The target is the outer membrane chaperone Skp from the Bacteroidota/Chlorobiota group. Proteins of this family escort unfolded outer membrane proteins across the periplasm. The chain modelled here, which may be one domain of the protein, is numbered from its first residue:

Target: MFRIFFVFCFLFFFEGYTQKFGYVNSEFILNSMPEYKEALSEIDNLSKAWEKEVSDMYIEIEKKEITLKNEEILLTKDMFEEKRLQLDEEWKEIKNYQQKVFGFEGLYFLKKKELIQPIQDILFESIEKIAKKNRLQIIFDKSSEPVLLYTNPIHDYTDYVLEDLGVTKKNN

The site lies on helices. One stretch, from Glu42 to Glu60, mixes acidic residues with a greasy patch around Leu46, Ala49 and Trp50. A second, from Glu93 to Lys111, adds Ile94, Tyr97 and a positive charge at Lys111.

The binder is a nanobody, a single antibody domain that reads its target mainly through three loops, CDR1 to CDR3. Its residues are also counted straight along the chain, not by an antibody numbering scheme:

Starting nanobody: QVQLQESGGGLVQAGGSLRLSCAASGSISSRGTMGWYRQAPGKQREFVAISLPEAEFYAGSVKGRFTISRDNAKNTVYLQMNSLEPEDTAVYYCNVLTIKGEYWGQGTQVTVSA

Computed backbone of the complex, before any changes:
């Protein structure tokens, strides 16, 4: 009798440790947040403004190439060579500016991160809150890797996160 | 070499206004990226505003309150800061990025009291 009771209590104790998981569509949630759409528009406008700035720099230096070509007959060999060298350096400087903006860890990507990061933080805080409330050990993102070939809708927490964020579903 | 000197910082009460100035010690091109950054104690330096020839961009926390402008004749960049909040307390840095290089000022302290 005592040994049977001990085994029965032991079985009840272990049943309390089941692992739970769920998933969300983070891309869908982000695209439903008005702040995210506004940030993407600002980032696009910023990119276009810098692209135009660089384009205008190339247009201007092309005009300087034409000017130097037309001035050649008015210059000594030494004067022409000095101006050629200055113009070649300016070409390099424009490329360096373009790299500083659009290159690896450039200003564009730092500003993009700065605009997006606060919104992602709000999303991740909501996901964590929903996970804790539902005792989930893991939440998978349906919109990223690994690819989920089948998901049961009963484990989808996307609508819970949308509700927590106070975001209405788009009626498109 | 271009040197940048900020001025106009100081102590102000919440809801107040300040105008920061950044004077360049040489002619700066009207092209390029000019801007303001800030660094609060214990935080990373963050973008505040940038000015391009035909566009201006602001950090979300200052949009609608701060205005960047420039006077190319004076080689000066301005930041008009209105409706200041204690969270705006930081060292403010002027930055100029042109094809000739990137230049930073030494910074000016802005302190907003409650």
């Amino acid at each position: 009798m005592f040994r049977i009771f001990f085994v029965f209590c032991f079985l009840f104790f272990f049943e309390g440790y089941t692992q739970k998981f769920g998933y969300v569509n983070s891309e869908f949630i982000l695209n439903s947040m008005p702040e995210y759409k506004e940030a993407l528009s600002e980032i696009d406008n910023l990119s276009k403004a810098w692209e135009k700035e660089v384009s205008d720099m190339y247009i201007e230096i092309e005009k300087k190439e034409i000017t130097l070509k037309n001035e050649e007959i008015l210059l000594t060999k030494d004067m022409f060579e000095e101006k050629r060298l200055q113009l070649d350096e300016e070409w390099k400087e424009i490329k360096n500016y373009q790299q500083k903006v659009f290159g690896f860890e450039g200003l564009y990507f730092l500003k993009k991160k700065e605009l997006i990061q606060p919104i992602q933080d709000i999303l991740f805080e909501s996901i964590e809150k929903i996970a804790k409330k539902n005792r989930l050990q893991i939440i998978f993102d349906k919109s990223s890797e690994p690819v989920l070939l089948y998901t049961n809708p009963i484990h989808d927490y996307t609508d819970y996160v949308l509700e927590d964020l106070g975001v209405t579903k788009k009626n498109n | 070499q271009v040197q940048l000197q900020e001025s106009g910082g100081g102590l102000v009460q919440a809801g107040g206004s300040l105008r920061l100035s950044c004077a360049a010690s040489g002619s700066i091109s009207s092209r390029g990226t000019m801007g303001w950054y800030r660094q609060a104690p214990g935080k990373q330096r963050e973008f505040v505003a940038i000015s391009l020839p035909e566009a201006e961009f602001y950090a979300g926390s200052v949009k609608g309150r701060f205005t960047i402008s420039r006077d190319n004749a004076k080689n000066t960049v301005y930041l008009q800061m209105n409706s200041l909040e204690p969270e705006d307390t930081a060292v403010y840095y002027c930055n100029v990025l042109t094809i000739k290089g990137e230049y930073w000022g030494q910074g000016t302290q802005v302190t907003v009291s409650a």

In the starting model, Arg31 and Lys100 of the nanobody form salt bridges with the target's Glu60 and Glu93, and framework Lys63 pairs with Glu42. Between them, Ile50, Leu52 and Phe57 from CDR2 and Leu97 and Ile99 from CDR3 cover the greasier ground. Structures and binding effects alike are computed here; nothing was measured in a laboratory.

## Round 1: R31P and T98N

Arg31, in CDR1, packed on the target's Met57 and formed a salt bridge with Glu60. Thr98, in CDR3, only grazed Tyr97. The changes put proline at 31 and asparagine at 98. The modelled interaction got weaker, so the parent sequence stayed as it was. The new side chains could not be placed reliably. Proline carries no charge to answer Glu60, a likely part of the loss, though the pair was not separated.

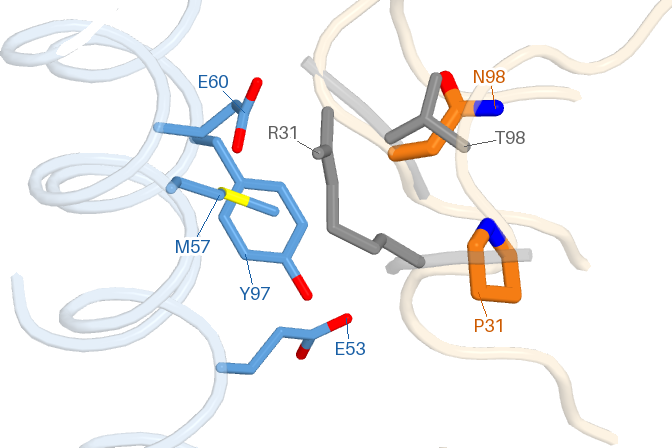
R31P and T98N beside target residues Glu53, Met57, Glu60 and Tyr97, with the old side chains in gray, the new in orange and the target in blue. Throughout, dashed lines are the polar contacts of just the one model drawn; the text counts only contacts that most of the models share.

## Round 2: E54W and F57D

Both positions are in CDR2. Glu54 packed against the target's Lys52, while Phe57 sat on Asn45, Leu46 and Ala49. Tryptophan replaced the first and aspartate the second. The calculation strongly disfavored the pair, and the parent sequence was kept. No trustworthy contacts emerged for either residue. A charged aspartate probably suits the greasy surface of Leu46 and Ala49 poorly, but E54W may share the blame.

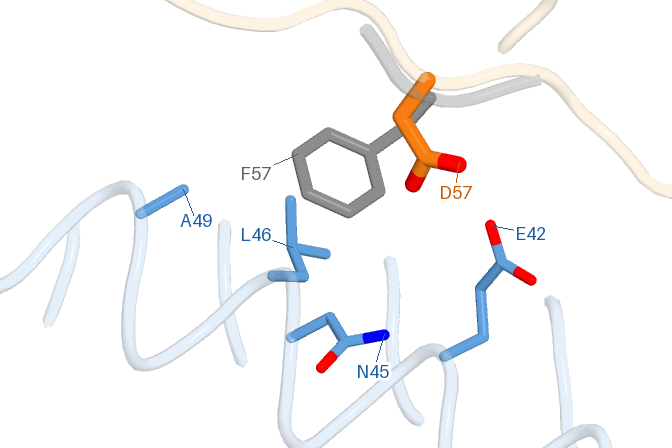
F57D laid onto the earlier pose, near target residues Glu42, Asn45, Leu46 and Ala49.

## Round 3: L52V

Leu52, in the middle of CDR2, packed on the target's Ala49 and Trp50. Valine is a slightly smaller greasy side chain. On its own, this change left the modelled interaction about even with the parent sequence, which was not replaced. Val52 held on to Trp50 but lost Ala49, while neighboring Ile50 picked up a contact with Lys111. Valine is still nonpolar, which may be why so little changed.

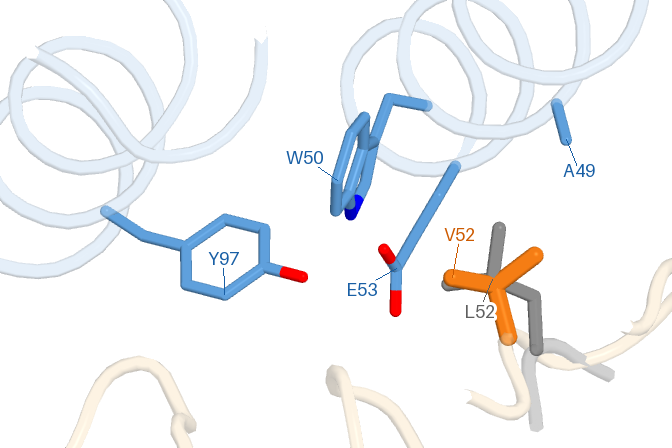
L52V beside target residues Ala49, Trp50, Glu53 and Tyr97.

## Round 4: L52N and K100N

This round returned to Leu52 on Ala49 and Trp50, and added Lys100 in CDR3, which packed on the target's Glu93 and made a salt bridge with it. Both became asparagine. The modelled interaction got much weaker, and the parent sequence carried on. Neither asparagine settled into a dependable position. The pair swapped a greasy side chain for a polar one and gave up a positive charge facing Glu93; either loss could matter, and the round cannot divide them.

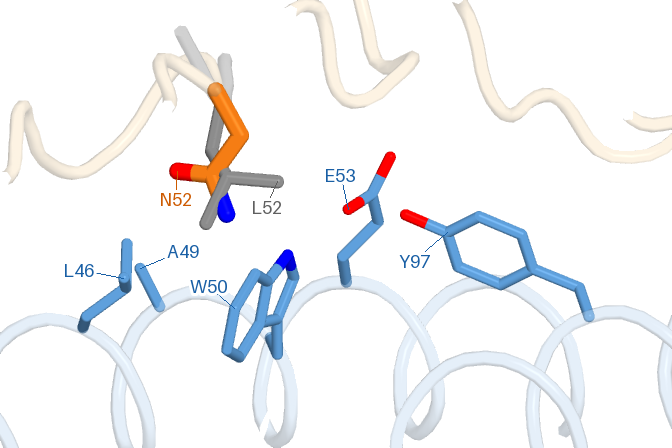
L52N beside target residues Leu46, Ala49, Trp50, Glu53 and Tyr97.

## Round 5: G32I and P53N

Gly32, in CDR1, gave a hydrogen bond from its backbone to the target's Glu53. Pro53, in CDR2, made only slight contact with the same residue. Isoleucine and asparagine took their places. The calculation saw no real difference overall, so the parent sequence remained the reference. Ile32 had no lasting contact with the target, and Asn53 lightly touched Lys52 and Glu53. Elsewhere, Thr33 lost its hydrogen bonds to Trp50 and Tyr97 and Ile50 left Trp50, while Phe47, Ile50 and Leu97 gained packing on Leu115, Lys111 and Leu107. These gains may have offset the losses.

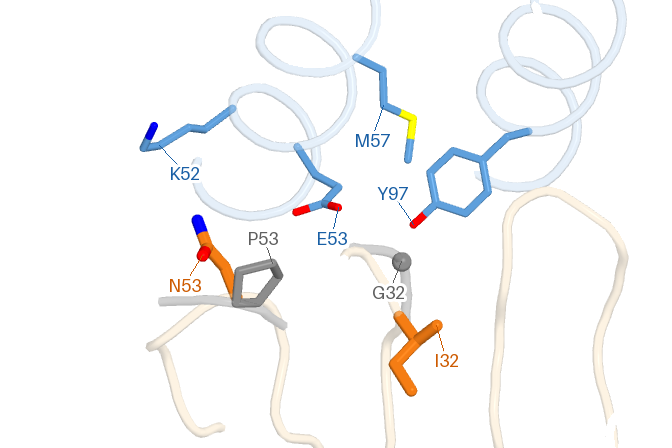
G32I and P53N beside target residues Lys52, Glu53, Met57 and Tyr97.

## Round 6: R31K and E102F

Arg31 again, with its packing on Met57 and salt bridge to Glu60, was changed to lysine. Glu102, in CDR3, had little more than a brush with the target's Lys100, and became phenylalanine. The calculation disfavored this combination by a wide margin; the parent sequence was retained. Neither new side chain had a reliable placement. Lysine keeps the positive charge, so lost charge at 31 cannot be the explanation. E102F does remove a negative charge near Lys100, but the contacts leave the size of the drop unexplained.

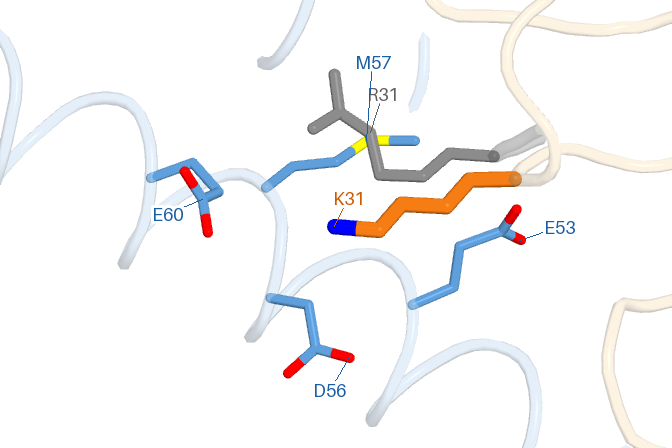
R31K beside target residues Glu53, Asp56, Met57 and Glu60.

## Round 7: L52Y

Leu52 was tested alone once more, this time as tyrosine, in the spot where leucine covered Ala49 and Trp50. The modelled interaction became far weaker, and the parent sequence stood. The model gave no firm position for Tyr52. Tyrosine is larger than leucine and brings a hydroxyl group, so a poor fit in this greasy spot is a reasonable inference.

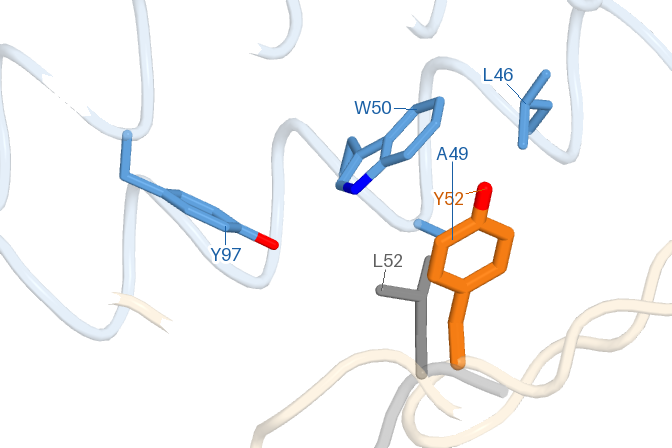
L52Y beside target residues Leu46, Ala49, Trp50 and Tyr97.

## Round 8: L52M and F57Y

Two CDR2 residues changed together: Leu52, on Ala49 and Trp50, became methionine, and Phe57, on Asn45, Leu46 and Ala49, became tyrosine. Both swaps look mild on paper. The calculation nonetheless came out heavily against them, leaving the parent sequence in place. No contacts could be read with confidence for either one. Tyrosine adds a polar hydroxyl beside a mostly greasy patch, which may have contributed, but the two effects remain tangled.

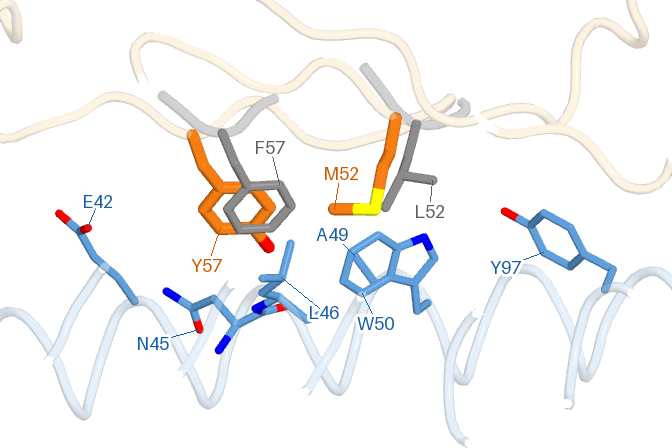
F57Y and L52M beside target residues Glu42, Asn45, Leu46, Ala49, Trp50 and Tyr97.

## Round 9: T33S and L52V

Thr33, in CDR1, made hydrogen bonds to the target's Trp50 and Tyr97. Here it became serine, alongside the L52V change already seen in Round 3. Together they left the modelled interaction much weaker, and the parent sequence was unchanged. Because L52V alone had been nearly neutral, suspicion falls on T33S or on the combination. Serine keeps the hydroxyl and loses only a methyl group, and with no dependable placement for either residue, the contacts do not explain so large an effect.

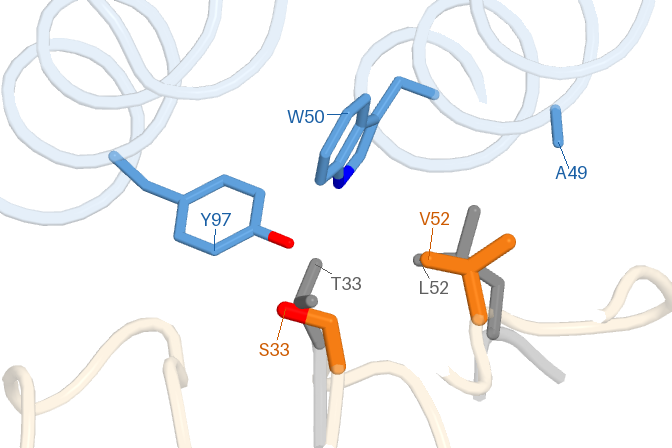
T33S and L52V beside target residues Ala49, Trp50 and Tyr97.

## Round 10: L97A and E102R

Leu97, in CDR3, packed on the target's Tyr97, and Glu102 sat lightly near Lys100. Alanine and arginine replaced them. This pair was strongly disfavored by the calculation, and the parent sequence held its place. Neither residue could be positioned with confidence. Alanine offers less greasy surface to Tyr97, and arginine brings a positive charge toward the positive Lys100. Either could hurt, and the round does not say which did.

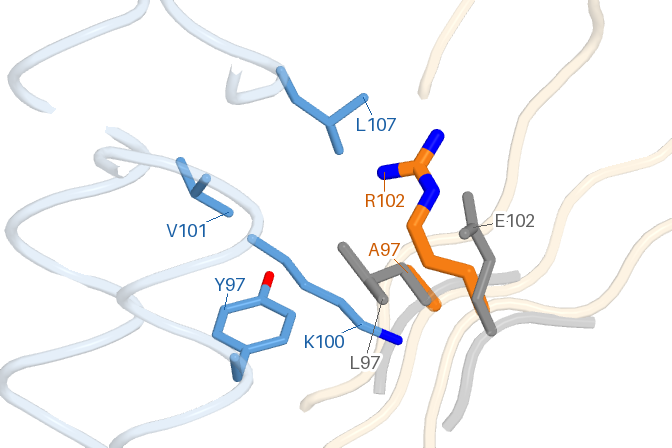
E102R and L97A laid onto the earlier pose, near target residues Tyr97, Lys100, Val101 and Leu107.

## Round 11: I99P

Ile99, in CDR3, packed on Met57, Glu93, Ile94 and Tyr97 of the target. Proline replaced it as a single change. The calculation favored the result, and I99P was carried into a new parent sequence. Pro99 kept Met57, Glu93 and Tyr97 and gave up only Ile94. More contact is therefore not the reason; proline's rigidity may help hold the loop in a suitable shape, though the contacts cannot confirm it.

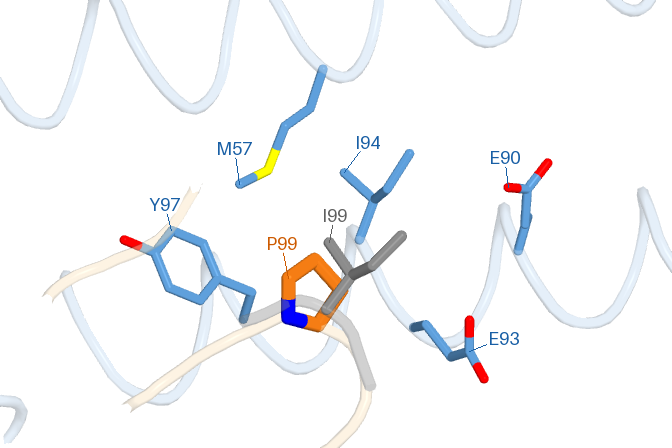
I99P beside target residues Met57, Glu90, Glu93, Ile94 and Tyr97.

## Round 12: A55V and F57V

Ala55, in CDR2, made only passing contact with the target's Ala49, while Phe57 covered Asn45, Leu46 and Ala49. Both became valine. The modelled interaction got stronger again, and the two changes joined the parent sequence. Val55 now packed on Leu46 and Ala49, and Val57 on Leu46 and Leu115. Arg31, Thr33 and Ile50 also gained packing, on Glu53, Leu107 and Leu46 respectively. Two compact greasy side chains seem to share this patch well, although the gain belongs to the pair.

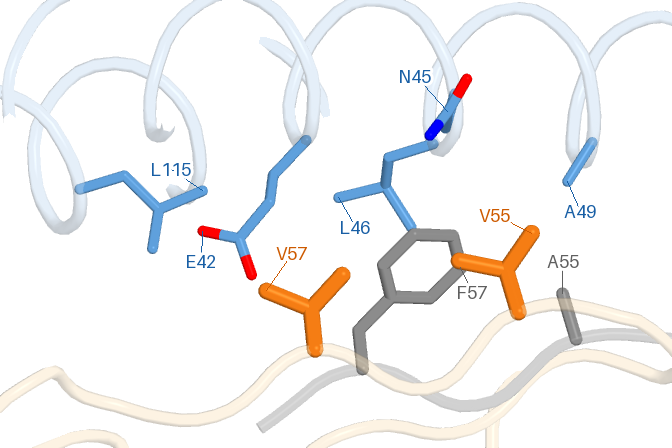
F57V and A55V beside target residues Glu42, Asn45, Leu46, Ala49 and Leu115.

## Round 13: T33W

In the updated parent sequence, Thr33 hydrogen-bonded to Trp50 and Tyr97 and packed on Leu107. Tryptophan replaced it. The calculation judged the interaction far weaker, so the parent sequence did not move. This time the contacts were readable: Trp33 packed on Trp50, Leu107 and Lys111, and Val55 reached Asn45, but the hydrogen bonds were gone and Ile50 had lost Leu46 and Trp50. The much bigger side chain probably displaced its neighbor.

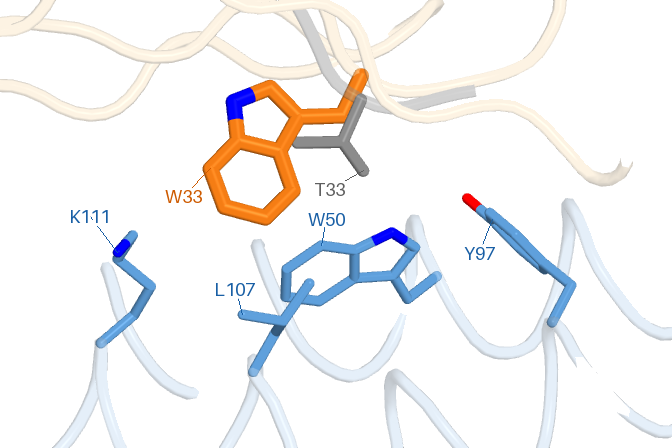
T33W beside target residues Trp50, Tyr97, Leu107 and Lys111.

## Round 14: G32Y and I50G

Gly32 supplied its backbone hydrogen bond to Glu53, and Ile50, in CDR2, packed on Leu46, Trp50 and Lys111. Tyrosine went in at 32 and glycine at 50. The modelled interaction dropped sharply, and the parent sequence was kept. Neither position gave contacts worth trusting. Glycine has no side chain to cover the greasy surface Ile50 had filled, a plausible cause, but G32Y was not tested apart from it.

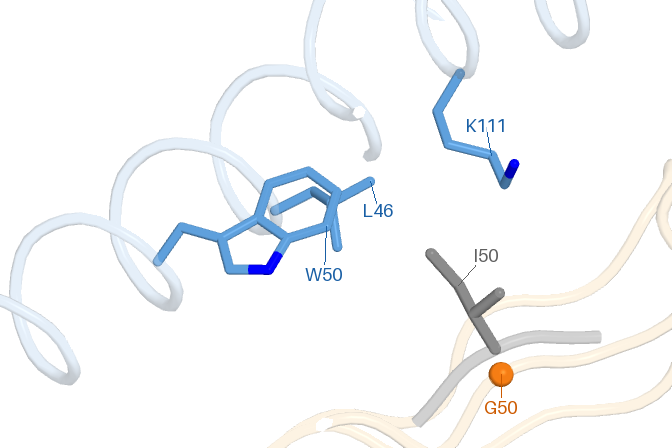
I50G laid onto the earlier pose, near target residues Leu46, Trp50 and Lys111.

## Round 15: L52V and P53G

L52V returned, now in the newer parent sequence, where Leu52 still packed on Ala49 and Trp50. Its partner was P53G, at a position that barely met Glu53. The calculation favored the pair, and both changes were adopted. Val52 packed on Leu46, Ala49, Trp50 and Glu53, and Val55 gained Asn45, while Arg31 lost its packing on Glu53. Gly53 touched the target no more than proline had. A flexible glycine may have let the loop settle closer, but the altered surroundings could also have made L52V more useful.

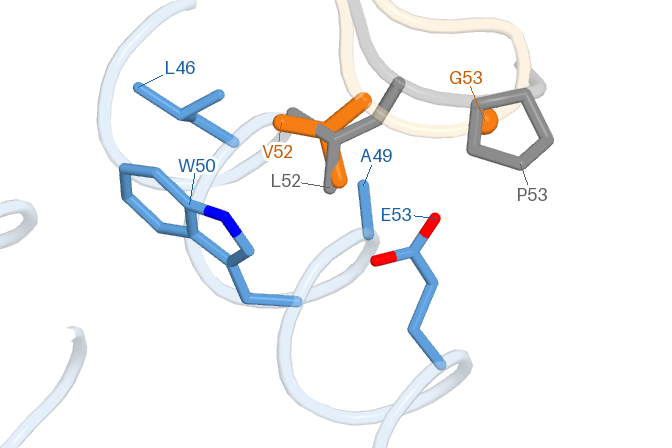
L52V and P53G beside target residues Leu46, Ala49, Trp50 and Glu53.

## The final design

The last parent sequence is the best of the run, with a predicted interaction far stronger than the starting one. It carries L52V, P53G, A55V, F57V and I99P:

Final nanobody: QVQLQESGGGLVQAGGSLRLSCAASGSISSRGTMGWYRQAPGKQREFVAISVGEVEVYAGSVKGRFTISRDNAKNTVYLQMNSLEPEDTAVYYCNVLTPKGEYWGQGTQVTVSA

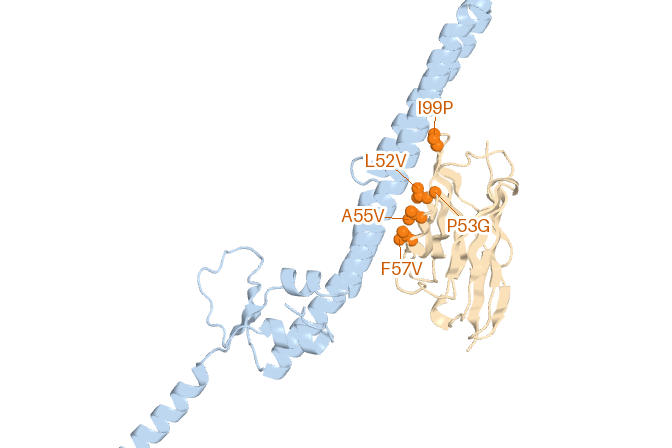
The whole final complex, with the target in pale blue, the nanobody in pale orange and the changed side chains as orange spheres.

## What this target wants from a binder

The predictions favor a compact, greasy CDR2 against Leu46, Ala49, Trp50 and Leu115 of the target. Ile50 and valines at 52, 55 and 57 fill that role in the final model. At 52, leucine and valine were both workable, while tyrosine alone was strongly disfavored. Asparagine and methionine there failed only in company, as did aspartate and tyrosine at 57, so those warnings are softer.

Around this patch, positive charge suits the acidic residues: Arg31 meets Asp56 and Glu60, Lys63 meets Glu38 and Glu42, and Lys100 meets Glu93. Keeping arginine at 31 is the cautious choice, since both replacements did worse, each alongside another change. Thr33 also looks worth keeping: tryptophan was disfavored alone, and serine in a pair.

In CDR3, the model favors proline at 99 and a greasy leucine at 97, though the case for leucine rests on a paired change. The main things to avoid are bulk at 33 and 52 and, more tentatively, polar or charged side chains facing the greasy patch.